# Fitting a minibinder to a PqqD family protein

How does a small protein grip a surface where greasy side chains, charges and exposed backbone lie side by side? Each needs a different partner to replace the water it loses. That problem is posed here by a PqqD family protein from a candidate division KSB1 bacterium.

Target: MMITLHSKLQPSPQAIYTRLSEDEGVLLHLDTKRYYTLNETGSVIWNHLDKGLSLAEVAGKLQLEYEVEIQQAQNSVLRLAQELNQEKLVELCGE

Starting binder, 87 residues: MKKKRKISDDDDSESIFGMTKVELDTKEDVEEAYEKFSKKFEDLMEALDKVDDDSPSSRRRKRRLRRALRRFYERLKAALYRILRKI

Folding the sequences together gives this model.
């Protein structure tokens, strides 16, 4: 499974997302019976992914919104995307 | 353009997000999750009630936010119930 900065991800039909506050979001996976808490930055990344932005576009948004270098934003977005995919919370678009 | 936010440096410099995983293996796990999120929902509704609403536009915004929050919370409860039935 190869995820790149050009990839676009979509939420799994089995994943339910709920924003609890400005600082916290929750993902619940109906099949694996796990939930995940996301901090503010993680929730912002999730929201951008849910809008259909590519990982590169998400990283660009983070650079505009946070004091972060583009390389760090890109690496973080890739890492979160890989973790979400491992947990079956997202799917690659066009698969 | 809003003022940029700083990144918390709780992890190494390679990651700017936090994600934690919780297993829902037992009925008690689901009940605990339900109580946690119910309390969070109540706290958020109470906080929203304290937001200034002395204008028609602010009152409309509060109503929209309250409805949205309740809708999100109902989705979460329904999802927890579906998991509970599988256990």
């Amino acid at each position: 499974m190869m995820i790149t900065l050009h990839s676009k991800l979509q939420p799994s039909p089995q994943a339910i997302y709920t924003r609890l506050s400005e600082d916290e979001g929750v993902l619940l996976h109906l099949d694996t019976k796990r939930y995940y808490t996301l901090n503010e930055t993680g929730s912002v990344i999730w929201n951008h992914l849910d809008k259909g932005l590519s990982l590169a576009e998400v990283a660009g948004k983070l650079q505009l919104e946070y004091e972060v270098e583009i390389q760090q934003a890109q690496n973080s977005v890739l890492r979160l995307a890989q973790e979400l995919n491992q947990e079956k919370l997202v799917e690659l678009c066009g698969e | 353009m809003k003022k940029k936010r700083k990144i918390s440096d709780d992890d190494d410099s390679e990651s700017i997000f936090g994600m934690t995983k919780v297993e829902l293996d037992t009925k008690e796990d689901v009940e605990e999750a339900y109580e946690k999120f119910s309390k969070k929902f109540e706290d958020l509704m109470e906080a929203l009630d304290k937001v200034d609403d002395d204008s028609p536009s602010s009152r409309r915004r509060k109503r929209r936010l309250r409805r949205a929050l309740r809708r999100f919370y109902e989705r979460l409860k329904a999802a927890l119930y579906r998991i509970l039935r599988k256990i």

All structures and changes in binding come from computation, with none measured. Each variant modifies the working design, the best so far.

## The helices and the leading loop

Q: Binder L76 grazes target T18, V26 and L28, A79 rests on L28, and I83 meets L28, L30 and K33. What does L76I/A79R/I83L do?

A: Predicted affinity falls sharply, and no reliable pose emerges. Arginine may be hard to fit against target L28, but the substitutions cannot be judged separately.

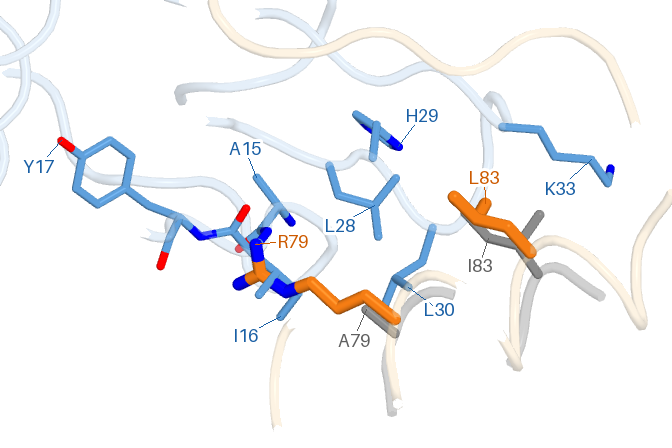
Binder I83L and A79R overlaid on the earlier pose near target L28, L30 and K33, with old side chains gray, new ones orange and target residues blue. Here and below, any dashes link polar atoms that lie close in one sampled model; the discussion ignores those that don't recur across predictions.

Q: Binder K21 lies along target R34 and Y36 and forms a salt bridge with E87. What if it changes along with A79, in K21H/A79V?

A: The calculation strongly disfavors this variant and cannot place it with confidence. Histidine, shorter and mostly neutral, may forfeit the bridge, or valine may crowd target L28.

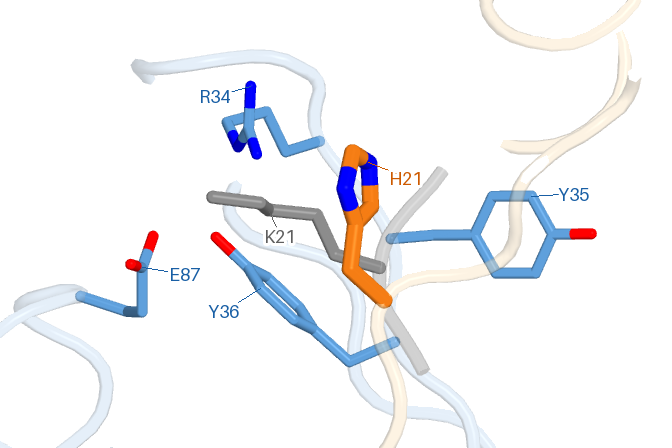
Binder K21H beside target R34, Y36 and E87.

Q: Binder K4 hydrogen-bonds to the backbone of target Q63 and touches L64, E65 and Y66. How does K4Q fare?

A: Predicted affinity holds about level. Glutamine keeps only target E65 and Y66, so the lysine's other contacts seem dispensable.

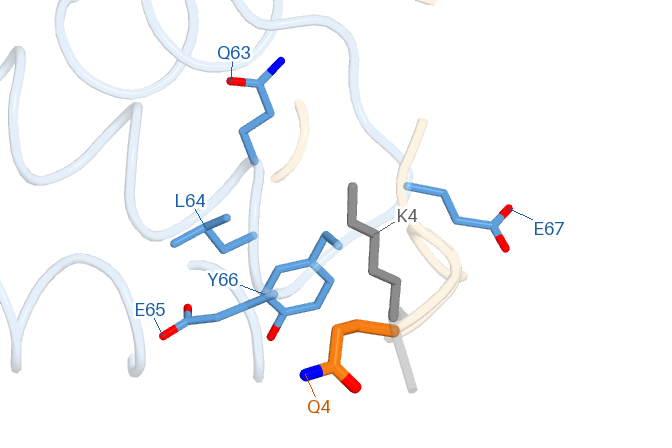
Binder K4Q near target Q63 through E67.

Q: Binder L80 sits against target L28. Does the larger side chain of L80F suit that spot?

A: It is disfavored by the calculation. Phenylalanine reaches no new partner, while binder K40 loses its salt bridge to target E24, perhaps because the ring shifts the helices.

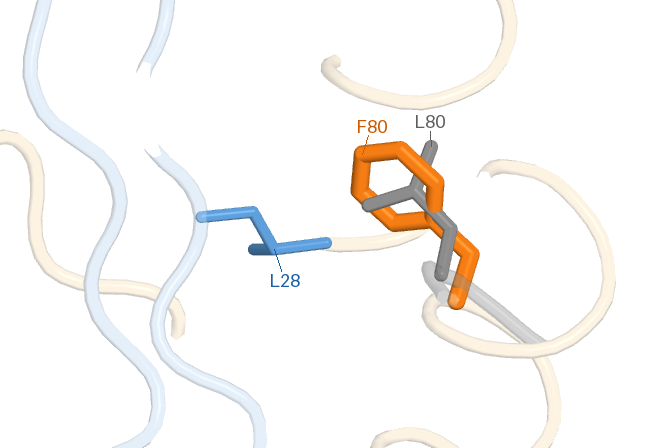
Binder L80F next to target L28.

Q: Besides K4 on target Q63 through Y66, the binder has I7 on Y66, and K40 lying on L20 and pairing with E24. What comes of K4I/I7L/K40I?

A: Predicted affinity falls. Binder I4 adds target E67 and L7 adds V68, but the Q63 hydrogen bond and E24 bridge disappear. The lost polar contacts may outweigh the new packing.

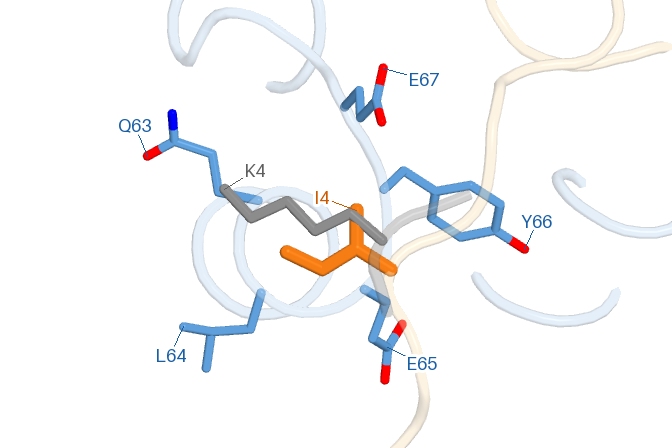
Binder K4I near target Q63 through E67.

Q: And K40I alone, replacing that partner of target L20 and E24?

A: The calculation disfavors it too. Isoleucine still touches target L20 but cannot pair with E24, and binder A33, A79 and L80 lose their packing. Lysine probably fits because it offers both a hydrocarbon stem and a charged tip.

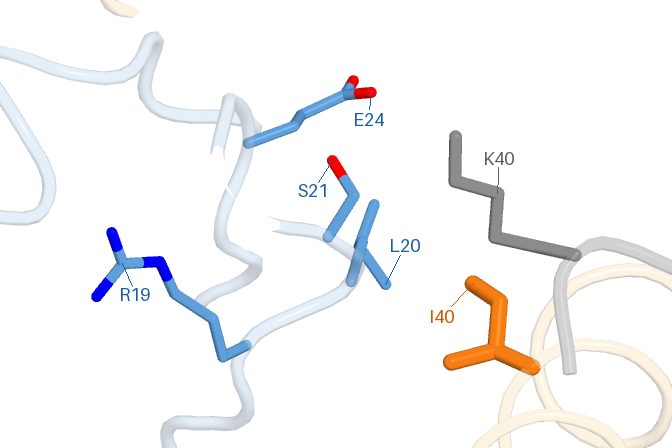
Binder K40I beside target L20 and E24.

Q: Binder F17 nestles among target T41, S76, R79, L80 and E83, while E23 pairs with R34. What happens with F17M/E23M?

A: Predicted affinity drops steeply, with no dependable pose. Losing either the rigid ring or the negative charge could be responsible.

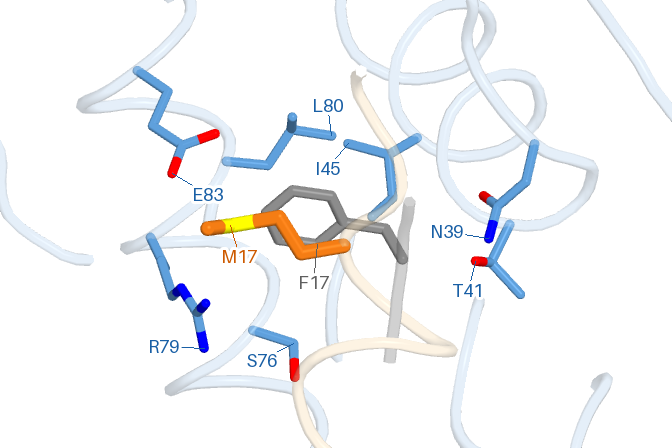
Binder F17M among target T41, S76, R79, L80 and E83.

Q: Binder K6 touches target E67, and S15 just brushes S76 and R79. How does K6F/S15Q compare?

A: Predicted affinity rises, and this becomes the working design. Binder F6 settles among target T41, Y66, V68, Q72 and S76, Q15 makes no lasting contact, and K3 takes over Q63 from K4. Burial of the ring is the likely gain, although it is not tested alone.

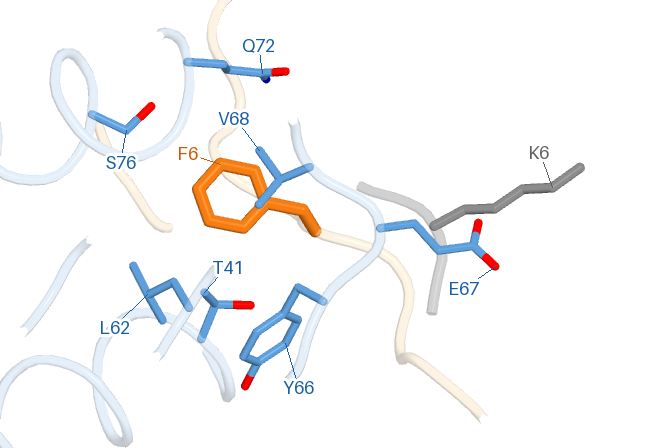
Binder K6F near target T41, Y66, V68, Q72 and S76, with the old binder overlaid on the new pose.

Q: Consider F6 in that pocket, K21 paired with target E87, and F37 on target L20, V26 and Y35. What does F6M/K21Q/F37W bring?

A: It is heavily disfavored by the calculation. Binder M6 touches only target E67, Q21 loses E87, and W37 adds T37. The vacated pocket and broken bridge are both plausible causes.

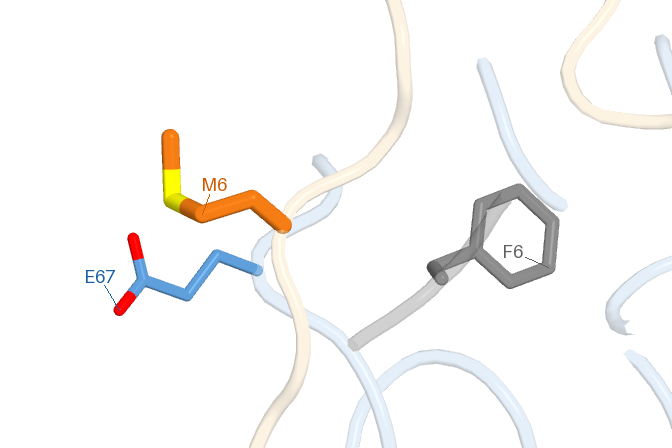
Binder F6M near target E67, with the old binder overlaid on the new pose.

Q: Binder D10 has no steady partner on the target. Does D10S matter?

A: Predicted affinity barely moves. Serine finds no partner either, so this position probably contributes little.

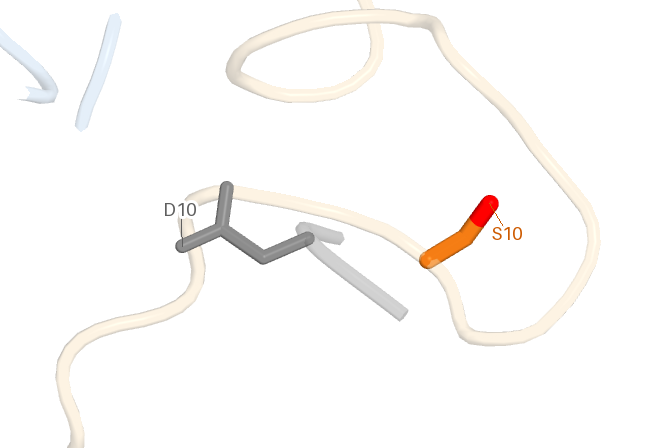
Binder D10S, with the old binder overlaid on the new pose and no target residue close enough to draw.

## Around the target's strands

Q: Binder K86 hydrogen-bonds to the backbone of target L30, pairs with D31 and lies against K33. What follows from the charge reversal K86E?

A: The calculation favors it, and it joins the working design. Glutamate gives up target L30 and D31 but forms a salt bridge with K33. Turning a like-charged neighbor into a partner is apparently worth the trade.

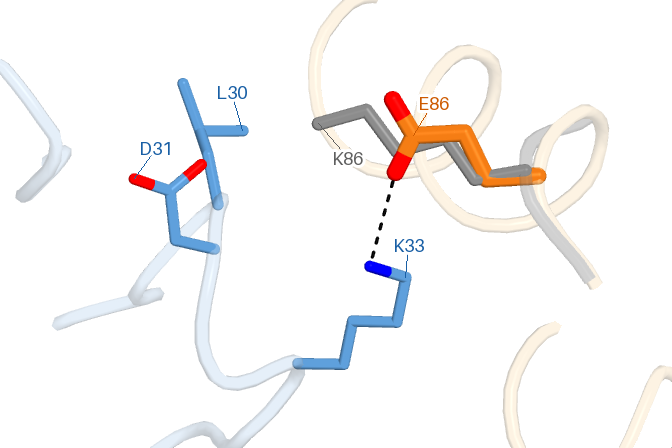
Binder K86E beside target L30, D31 and K33.

Q: Binder F6 occupies its pocket, now including target L62. L24 bonds to the backbone of target K33 and touches Y35, while L76 meets T18 and L28. What about F6W/L24F/L76A?

A: Predicted affinity falls a long way, and the pose becomes uncertain. The larger rings might crowd their sites, or alanine might leave a gap.

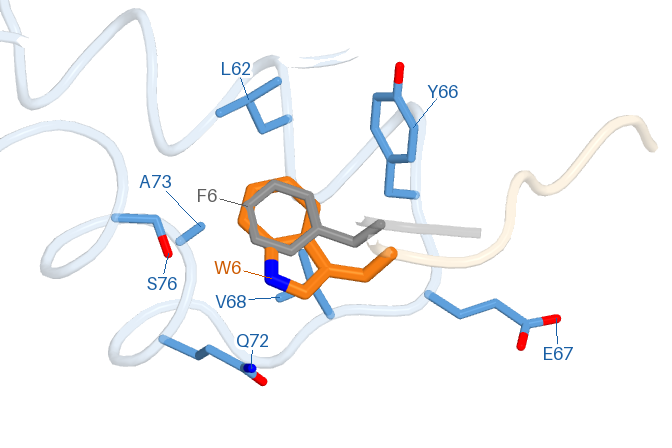
Binder F6W among target L62, Y66, V68, Q72 and S76.

Q: Binder K40 still spans target L20 and E24. Can the tyrosine of K40Y do that job?

A: The calculation strongly disfavors it and yields no convincing pose. Like isoleucine, tyrosine lacks a charge for target E24, and its bulk may add to the cost.

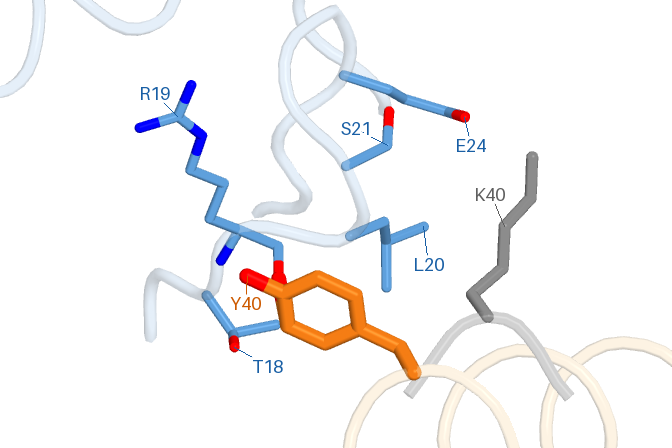
Binder K40Y near target L20 and E24.

Q: Binder L80 rests on target L28, while R82 touches L30 and pairs with D31. Where does L80N/R82E lead?

A: To lower predicted affinity. Binder N80 leaves target L28 to hydrogen-bond with Y35, and E82 switches to K33. Lost hydrophobic packing may be the cost, and a new bridge may add little when E86 already serves that lysine.

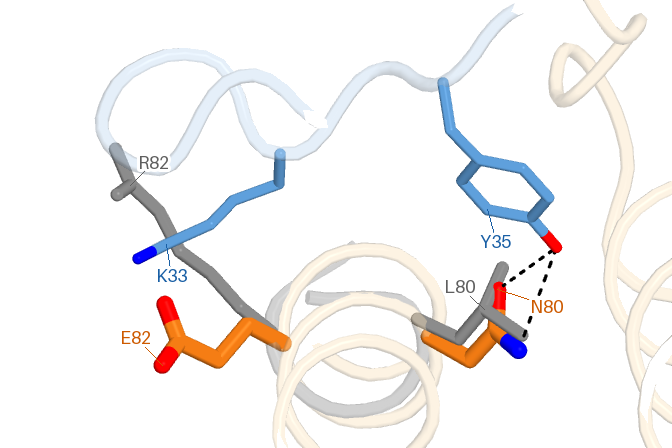
Binder R82E and L80N near target K33 and Y35, with the old binder overlaid on the new pose.

## The binder's loop, strand and first helix

Q: Binder I16 lies against target S76, R79 and L80. Is its isomer any different, in I16L?

A: Predicted affinity is essentially unchanged. Leucine keeps target R79 and L80, suggesting that the exact branching matters little.

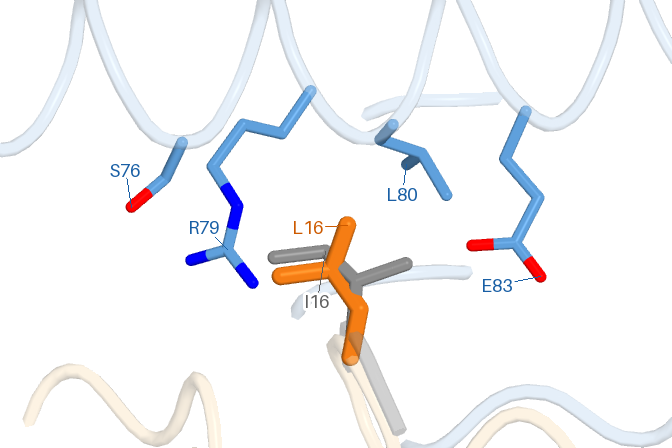
Binder I16L beside target S76, R79 and L80.

Q: Binder G18 only skims target T37 and N39. What does a side chain do here, in G18K?

A: The calculation has no real preference, so glycine stays. Binder K18 touches target N39 and hydrogen-bonds to it through the backbone, but F6 loses T41 and S76. Gains and losses may cancel.

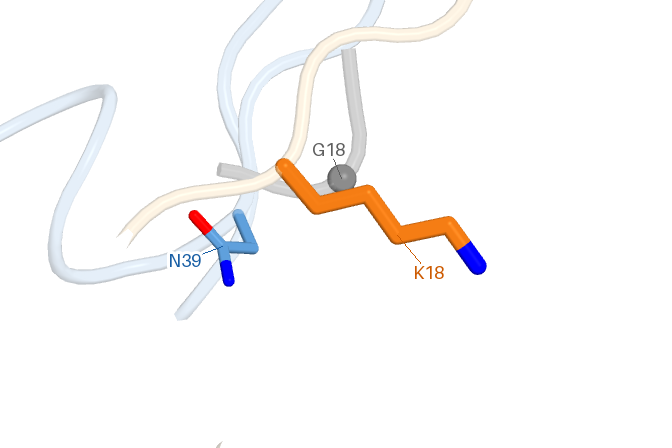
Binder G18K next to target N39.

Q: With binder F6 in the pocket by target Y66, and I16 on target S76, R79 and L80, what is the effect of F6P/I16G?

A: Predicted affinity plunges. Binder P6 scarcely reaches target Y66 and E67, and G16 hardly meets T41. The loop probably loses hydrophobic anchoring, and both substitutions also alter backbone flexibility.

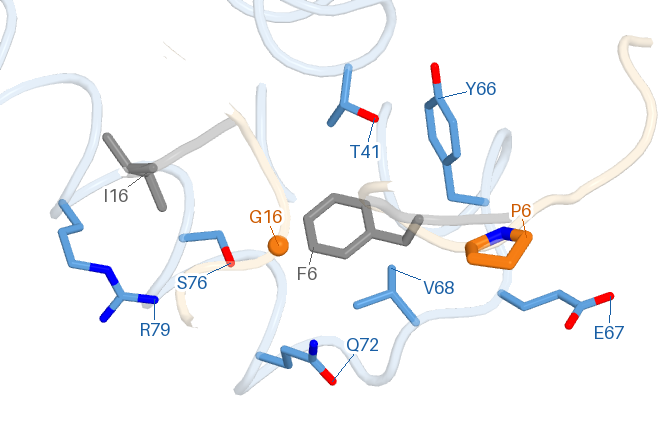
Binder F6P and I16G near target T41, Y66, E67, S76 and R79.

Q: Binder T20 hydrogen-bonds to target T37 through backbone and side chain, K21 meets R34, Y36 and E87, and L44 touches S21. How does T20V/K21R/L44F do?

A: It is favored by the calculation and becomes the working design. Binder V20 keeps the backbone pairing, R21 keeps the E87 bridge, and F44 spreads across target R19, L20, S21 and E22. That broader packing is a plausible source of the gain, though no variant isolates it.

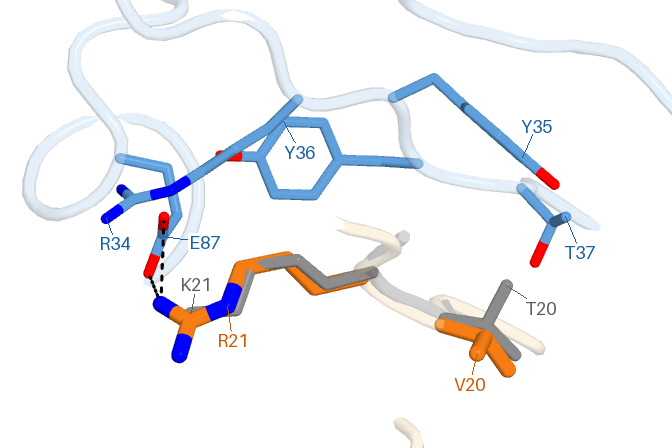
Binder K21R and T20V along target R34 through T37 and E87.

## The whole interface

The best design carries K6F/S15Q/T20V/K21R/L44F/K86E. It has a confidently modelled interface and a predicted affinity far above the starting binder's.

Final binder: MKKKRFISDDDDSEQIFGMVRVELDTKEDVEEAYEKFSKKFEDFMEALDKVDDDSPSSRRRKRRLRRALRRFYERLKAALYRILREI

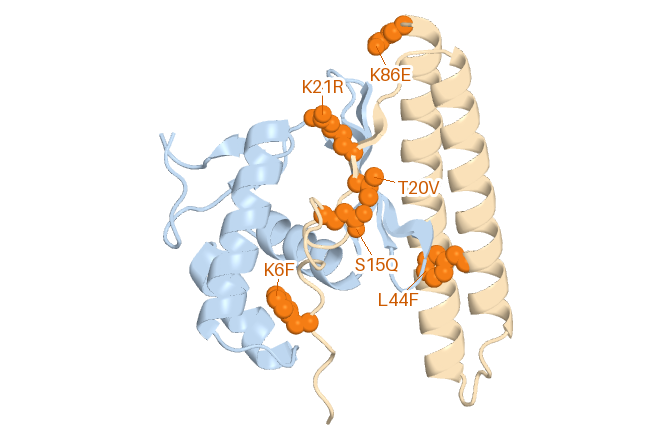
The final complex, with the target pale blue, the binder pale orange and side chains that differ from the start as orange spheres.

The predictions favor a binder whose residues 20 to 24 pair with the backbone of target K33, Y35 and T37, flanked by hydrophobic anchors. Phenylalanine suits binder position 6, by target Y66 and V68; position 17, by T41 and L80; and positions 37 and 44, around L20. Aliphatic binder residues 76, 80 and 83 cover target L28, and position 16 accepts isoleucine or leucine.

The favored charges are lysine at binder 40 for target E24, glutamate at 86 for K33, lysine or arginine at 21 for E87, and glutamate at 23 for R34. Binder positions 4, 10 and 18 tolerate the single substitutions tried.

The calculation argues against uncharged replacements at binder 40 and phenylalanine at 80. Replacing F6 or F17, enlarging A79 and removing the charge at 21 also look risky, though that evidence, like the support for the new phenylalanines, comes only from combined substitutions.